The starting design is an antibody Fv set against coenzyme PQQ synthesis protein D from Clostridium. All structures and outcomes here are computed predictions, untested by experiment.

Target sequence: MLGYNTKVCQSKQIDTADLNGDKVMMNLDKGKYFALNSVGSHIWDMMIEEIYVKDLIKILLKEYNVNKKTCESNVLNYLGVLENEELITIK

Starting design: VH: EVQLVESGGGLVQPGGSLRLSCAASGFTFSDSWMNWVRQAPGKGLEWVGQIFNKAFSYTTHYAESVKGRFTISRDDSKNSLYLQMNSLKTEDTAVYYCARLTYSGKAGSYWGQGTTVTVSS VL: DIVMTQTPLSLSVTPGQPASISCKSSQSLVSYFALTGMNWVLQKPGQSPQRLIYEVSNRDSGVPDRFSGSGSGTDFTLKISRVEAEDVGVYYCMQMLDGVTFGQGTKLEIK

Computed backbone of the complex, before any changes:
């Protein structure tokens, strides 16, 4: 169940490659891919090691001039999409 | 200078088969994912499918209208993209373009001149 | 499938006048973290397609500044501030967020 106290981490079997400066990642079993913008790529890199969602959001609020509610909503939505596509694991 | 040159088009009967080729030069073909796009006479552009590079295991995706009939492949050693078309229908009549479609402006988006496939009795 | 719907399908413009083309997607293309590939493509008479605008609003190399793209969510617009004779052709919007789909095209003609 994805929430602030959930730990998130990149799945082990996800292929990634740079495509002209943008990060592309794919779950080969599902055939779905995502081309990430710079912010999405940054969040992806933060999940190389396990991280709490609350800590991830805390870092983003320091790095970006963004409304807290907007940041939380967009990050949780993004992580939910990644989990549904098995691109990340949760604990 | 970037070039994408399609070939192999022609006249074929319904139910027949045809194989299109696309020769690429002027960019790193092996790093690119590639697309086929077609245009029926007097109609708009219709995506046919794509093939990813080696990093993504050459995964392919197809438009619903061609699934099970068309197969995209590539040979990176020859800088070549292929479209195998089986069980052709008259609605497959079109100009077929080889294309590299990209997200950013730093990576160029390129189209070939097209090759014409006509499916008729 | 994400359906891209263009309006108008045909546009006849006197040189020097503005033109505007609308494109609507069946699903939101706004993604705060992913690239959507919302592009505008021009096919001039007798030519292959060429990209004009990438990722909603960015002009491709060599595209005049009279072309501008805008929009978000499901609604996107291509504007030409002053149409020139060389702008004739068919304009397509497209997306690459989920597969690749094109709008029906808008034929721009000179009056």
């Amino acid at each position: 169940m994805l929430g602030y106290n959930t730990k998130v981490c990149q799945s082990k079997q996800i292929d990634t490659a740079d495509l002209n400066g943008d990060k592309v990642m794919m779950n080969l079993d599902k055939g779905k891919y995502f081309a990430l913008n710079s912010v999405g790529s940054h969040i992806w890199d933060m999940m190389i090691e396990e991280i709490y969602v609350k800590d991830l959001i805390k870092i983003l609020l320091k790095e970006y001039n963004v409304n807290k509610k907007t940041c939380e909503s967009n990050v949780l939505n993004y992580l939910g999409v990644l989990e549904n596509e098995e691109l990340i694991t949760i604990k | 200078e970037v070039q994408l040159v399609e070939s192999g088009g022609g006249l074929v009967q319904p139910g027949g088969s045809l194989r299109l080729s696309c020769a690429a030069s002027g960019f790193t073909f092996s790093d690119s994912w590639m697309n086929w796009v077609r245009q029926a006479p007097g109609k708009g552009l219709e995506w046919v499918g794509q093939i990813f590079n080696k990093a993504f295991s050459y995964t392919t995706h197809y438009a619903e209208s061609v699934k099970g009939r068309f197969t995209i492949s590539r040979d990176d050693s020859k800088n070549s993209l292929y479209l195998q078309m089986n069980s052709l229908k008259t609605e497959d009549t079109a100009v077929y373009y080889c294309a590299r479609l990209t997200y950013s402006g730093k990576a160029g988006s390129y189209w070939g001149q097209g090759t014409t496939v006509t499916v008729s009795s | 499938d994400i359906v891209m719907t263009q309006t108008p399908l045909s546009l006849s413009v006197t040189p020097g006048q503005p033109a505007s083309i609308s494109c609507k997607s069946s699903q939101s293309l706004v993604s705060y973290f992913a690239l959507t590939g919302m592009n505008w493509v021009l096919q001039k008479p007798g030519q292959s397609p060429q990209r004009l605008i990438y990722e909603v609003s960015n002009r491709d190399s060599g595209v005049p500044d009279r072309f501008s793209g805008s929009g978000s969510g499901t609604d996107f617009t291509l504007k030409i501030s002053r149409v020139e004779a060389e702008d004739v052709g068919v304009y397509y919007c497209m997306q690459m967020l989920d597969g690749v789909t094109f709008g029906q095209g808008t034929k721009l003609e000179i009056k």

Binder residues are marked HC (heavy chain) or LC (light chain) and numbered sequentially along each chain. HC W33, F52 and F56 lie against the target's strands, around L19, M26 and Y33. The first LC loop hydrogen-bonds to the target's backbone and rests LC F33 against its helices. Each candidate is made from, and compared with, the best design so far, called the parent sequence.

## Candidate 1

Q: HC T59 rests on target M26, and HC S104 grazes target N20 and D22. What do HC T59->S and S104->A do?

A: Predicted binding is greatly reduced, and both are dropped. No reliable complex emerges, so the contacts cannot show whether the lost methyl or the lost hydroxyl matters.

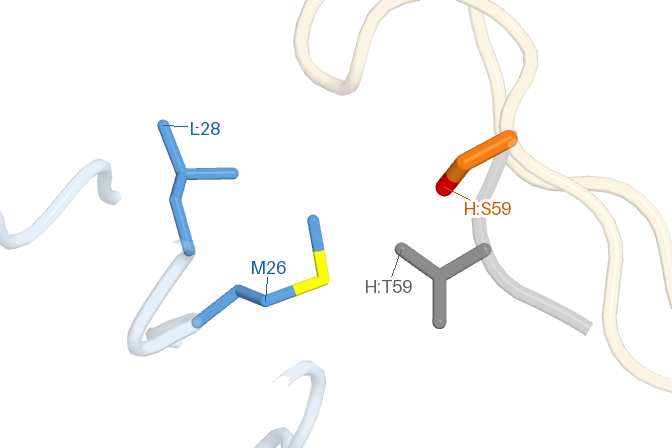
HC T59->S beside target M26 and L28, with the old side chain gray, the new one orange and target residues blue. Here and below, any dashes link polar atoms that lie close in one sampled model; the description keeps to bonds found in a majority of the models.

## Candidate 2

Q: LC A34 skims target A35, L36 and N37, while LC L35 presses on these and D22. How do LC A34->V and L35->V fare?

A: The calculation strongly disfavors them, and the parent sequence stays. The binder's placement becomes uncertain. Two adjacent side chains branching near the backbone may disturb the hydrogen bond between LC position 35 and target A35.

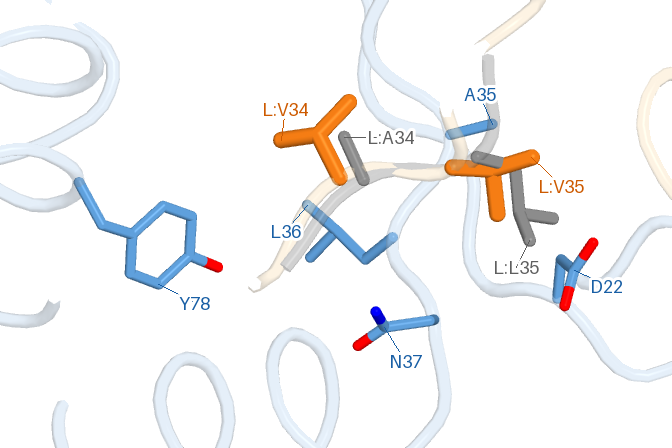
LC A34->V and L35->V with target D22, A35, L36, N37 and Y78.

## Candidate 3

Q: LC S31 lightly touches target N37, as LC M96 does target Y33. What follows from LC S31->N and M96->E?

A: This is a much poorer predicted binder and is set aside. There is no dependable structure to inspect, but a charge replacing nonpolar methionine could be costly.

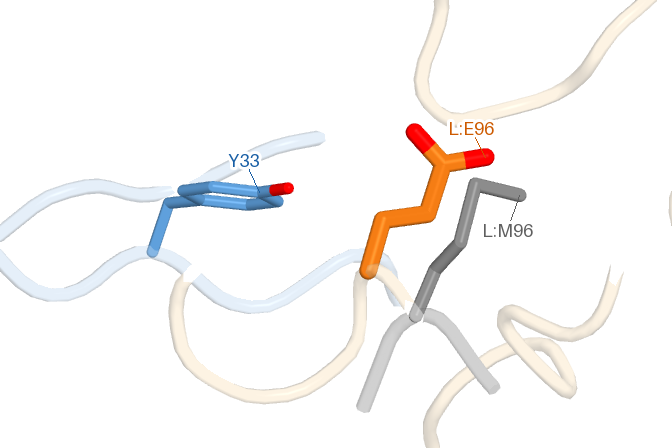
LC M96->E with target Y33.

## Candidate 4

Q: LC Y32 contacts target N74 and hydrogen-bonds through its backbone to target N37; LC G99 has no consistent partner. What about LC Y32->P and G99->L?

A: Predicted binding is improved, and both carry forward. Proline keeps both contacts, suggesting the aromatic ring is dispensable. LC L99 brushes target Y33, and HC S104 gains a hydrogen bond to target D22. Either substitution may help by stiffening its loop.

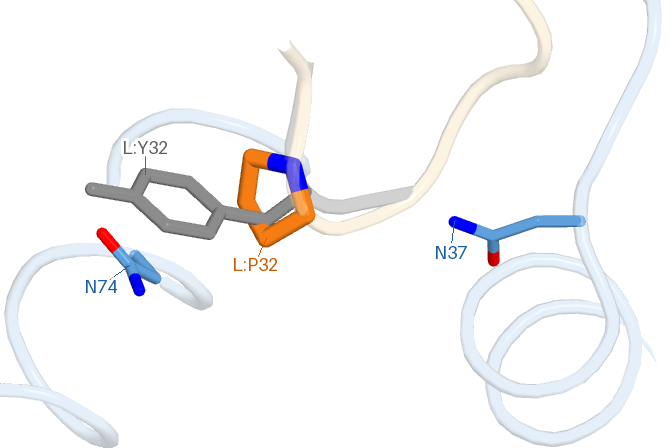
LC Y32->P with target N37 and N74.

## Candidate 5

Q: HC W33 lies against target L19 and Y33, and LC S31 grazes target N37. How do HC W33->L and LC S31->L compare?

A: The calculation favors the pair, which joins the parent sequence. LC L31 reaches target F34 and V81, while HC L33 only skims target L19 and N20. LC P32 gains target N77 but loses its bond to N37. The new hydrophobic packing plausibly outweighs the losses.

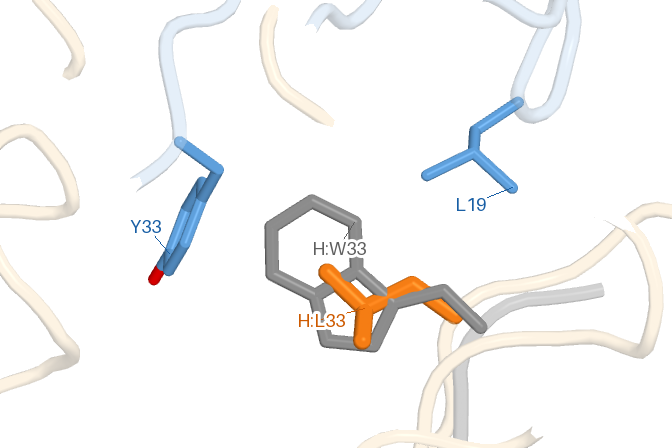
HC W33->L with target L19 and Y33.

## Candidate 6

Q: HC L33 skims target L19 and N20. LC F33 nestles among target V39, G40, I43, N74, V75 and Y78, sharing a backbone hydrogen bond with N37. What do HC L33->I and LC F33->P do?

A: They are expected to hurt badly, and neither is kept. No trustworthy pose results. Proline is the likelier cause, since it lacks both the aromatic ring and a backbone NH.

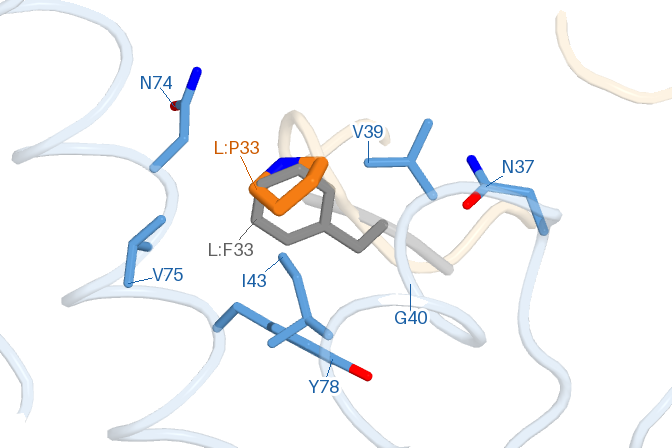
LC F33->P with target N37, V39, I43, V75 and Y78.

## Candidate 7

Q: HC R100 just reaches target N20, and LC A34 sits loosely by target A35, L36 and N37. How do HC R100->Y and LC A34->I fare?

A: Predicted binding is greatly improved, and both are adopted. HC Y100 packs against and hydrogen-bonds to target N20, which also bonds to the HC T28 backbone as some other HC contacts with target L19 and N20 lapse. LC I34 meets target F34 and Y78, and LC L97 joins it on F34. A closer fit at either site could explain the gain.

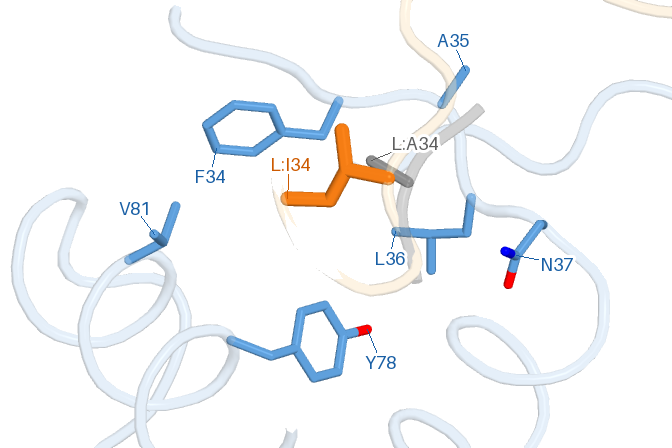
LC A34->I with target F34, A35, L36, N37, Y78 and V81.

## Candidate 8

Q: HC D31 brushes target D18, L19 and N20, and LC P32 rests on target N74 and N77. What about HC D31->K and LC P32->K?

A: Predicted binding is essentially unchanged, so the parent sequence stands. HC K31 bonds to target N20 through its backbone, and LC K32 keeps proline's partners, suggesting proline is not essential.

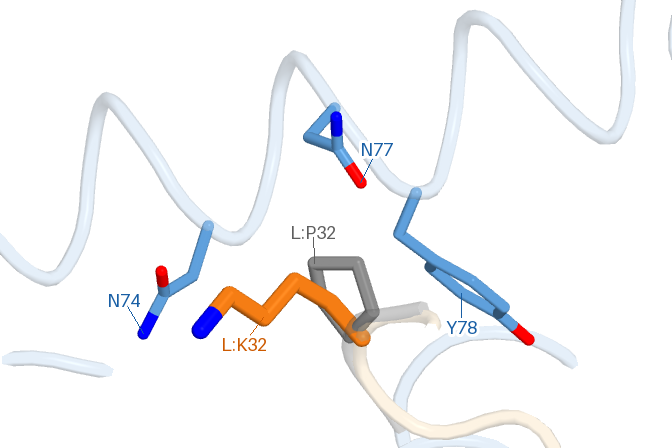
LC P32->K with target N74, N77 and Y78.

## Candidate 9

Q: HC Y103 contacts target D22 and A35, with a backbone hydrogen bond to D22. What happens when HC Y103->F accompanies HC D31->K, near target N20?

A: The calculation rates it about level, and neither is retained. HC F103 keeps those contacts and adds target Y33, while HC K31 again bonds to target N20. The tyrosine hydroxyl seems unnecessary.

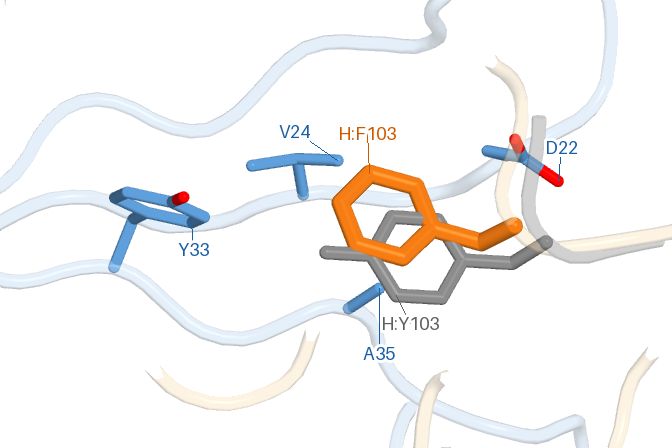
HC Y103->F with target D22, V24, Y33 and A35.

## Candidate 10

Q: HC Q50 hydrogen-bonds to target Y33, and HC T59 touches target M26. What follows from HC Q50->Y and T59->F?

A: Predicted binding is reduced, and both are dropped. HC F59 extends to target L28 and G31, while HC Y50 lies against target Y33 without the hydrogen bond. HC H61 also stops packing there. Added bulk may not repay those losses.

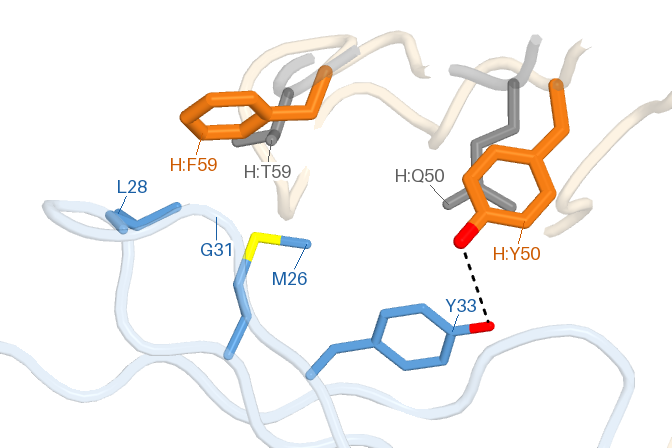
HC Q50->Y and T59->F with target M26, L28, G31 and Y33.

## Candidate 11

Q: The HC T28 backbone bonds to target N20, and LC F33 sits against the target's helices. How do HC T28->H and LC F33->Y compare?

A: They are expected to make little difference, and the parent sequence stays. Both positions keep their contacts, probably because one works through its backbone and the other retains an aromatic ring.

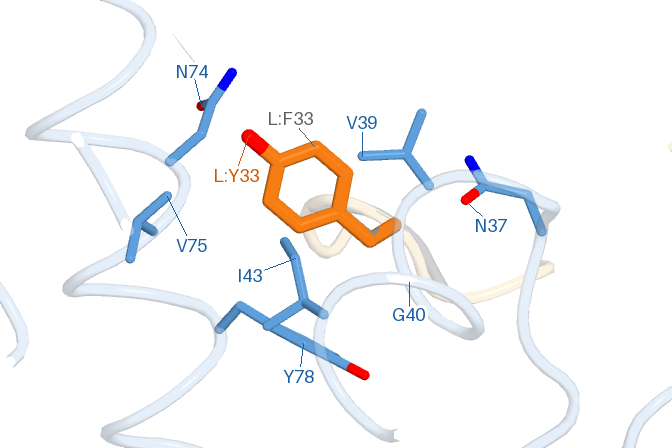
LC F33->Y with target N37, V39, I43, V75 and Y78.

## Candidate 12

Q: HC F56 covers target D15, T16, A17, L19, V24, M25 and M26, and LC P32 meets target N74 and N77. What do HC F56->K and LC P32->N do?

A: They give a far poorer predicted binder and are discarded. HC K56 forms a salt bridge with target D15 and a bond to the T16 backbone, but leaves L19, V24 and M25. LC N32 hydrogen-bonds to target N77. Elsewhere, HC Y100 loses its bond to target N20, and LC D98 its salt bridge to target K32. The new polar contacts probably cannot replace the ring's broad nonpolar cover.

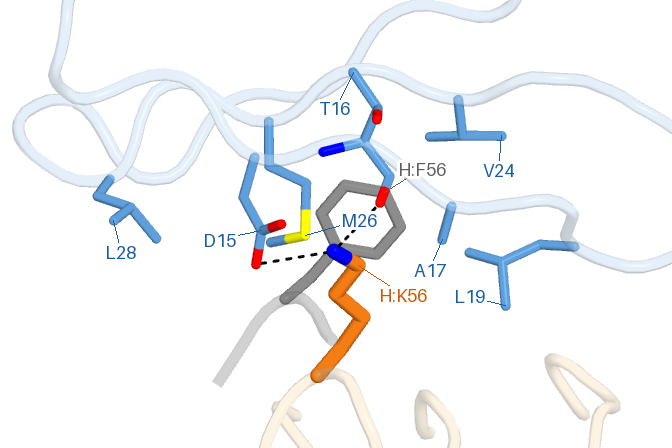
HC F56->K with target D15, T16, A17, L19, V24 and M26.

## Candidate 13

Q: HC F52 lies on target L19, M26 and Y33, and HC Y100 bonds to target N20. What about HC F52->W and Y100->K?

A: The pair is disfavored by the calculation and left out. HC W52 adds target V24, but HC K100 scarcely reaches target N20, and HC F56 loses target T16 and L19. A looser hold on target N20 or crowding by tryptophan could be responsible.

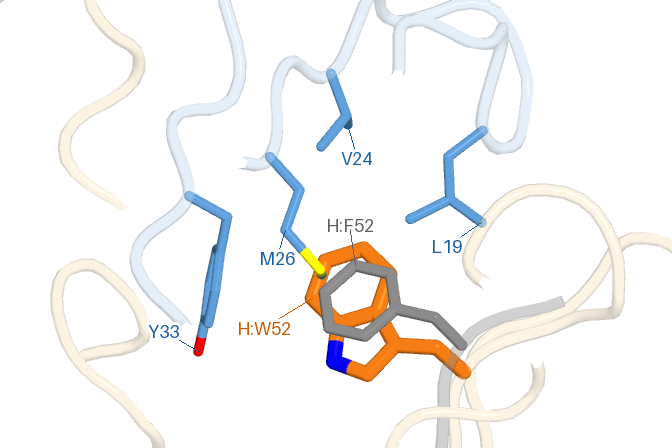
HC F52->W with target L19, V24, M26 and Y33.

## Candidate 14

Q: HC D31 grazes target D18, L19 and N20, while LC V30 makes no lasting contact. How do HC D31->E and LC V30->D fare?

A: Predicted binding is about the same, and neither carries forward. HC E31 forms a backbone hydrogen bond with target N20, and LC D30 stays clear of the target. Both side chains appear peripheral.

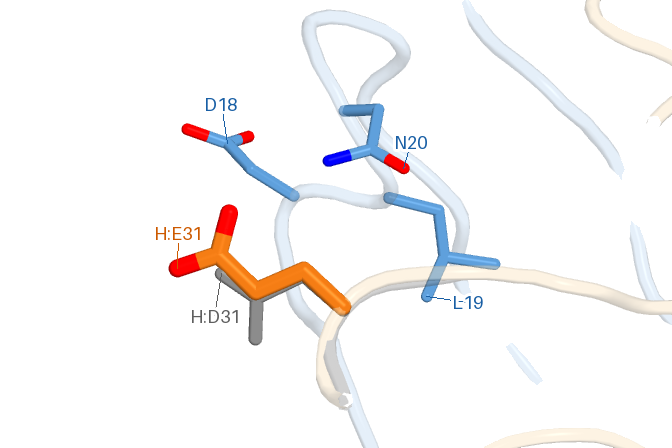
HC D31->E with target D18, L19 and N20.

## Candidate 15

Q: HC T59 touches target M26, and LC I34 sits against target F34 and Y78. What follows from HC T59->I and LC I34->E?

A: Predicted binding is sharply reduced, so the parent sequence stands. HC I59 adds target L28, but LC E34 loses target Y78, while LC L31 and L97 let go of target V81 and F34, respectively. A carboxylate probably suits this hydrophobic patch poorly, though it is not tested alone.

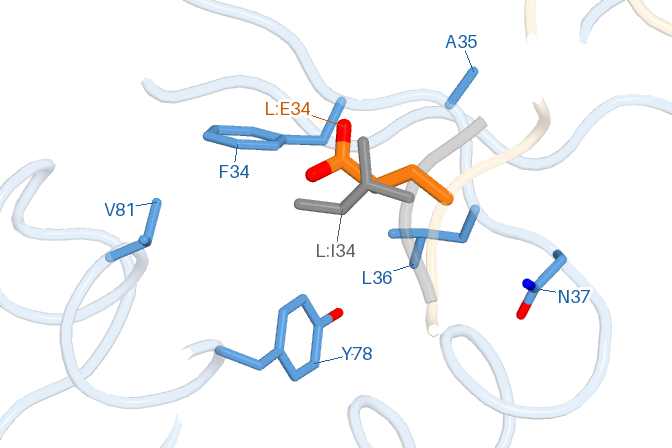
LC I34->E with target F34, A35, L36, N37, Y78 and V81.

## What the predictions favor

Candidate 7 is the best overall and a far better predicted binder than the start. It carries HC W33->L and R100->Y, with LC S31->L, Y32->P, A34->I and G99->L.

Final design: VH: EVQLVESGGGLVQPGGSLRLSCAASGFTFSDSLMNWVRQAPGKGLEWVGQIFNKAFSYTTHYAESVKGRFTISRDDSKNSLYLQMNSLKTEDTAVYYCAYLTYSGKAGSYWGQGTTVTVSS VL: DIVMTQTPLSLSVTPGQPASISCKSSQSLVLPFILTGMNWVLQKPGQSPQRLIYEVSNRDSGVPDRFSGSGSGTDFTLKISRVEAEDVGVYYCMQMLDLVTFGQGTKLEIK

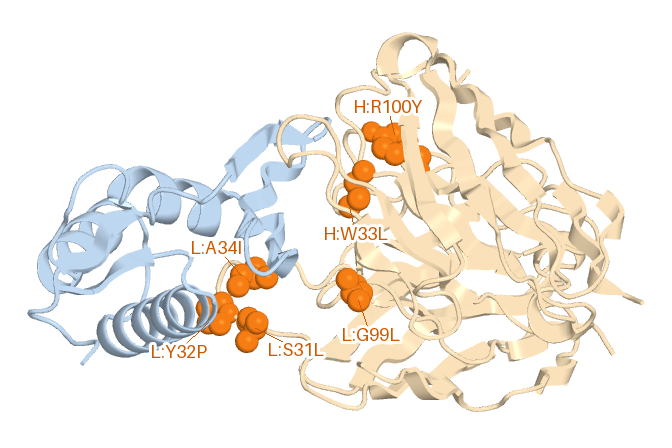
The final complex, with the target pale blue, the binder pale orange and side chains that differ from the start as orange spheres.

Because substitutions come in pairs, preferences at single positions are inferences. The predictions favor hydrophobic LC L31 and I34 over target F34, Y78 and V81, phenylalanine or tyrosine at LC 33 against the helices, and LC L35 paired with the backbone of target A35.

On the strands, they favor aromatic HC F52 and F56 around target L19 and M26, with threonine retained at HC 59. Polar partners complete the interface: HC Y100 for target N20, HC S104 for target D22, HC Q50 for target Y33 and LC D98 for target K32.

Charge appears tolerated at HC 31, LC 30 and LC 32. The predictions argue against charge at HC 56, HC 100, LC 34 or LC 96, proline at LC 33, and large rings at HC 50 and 59 together.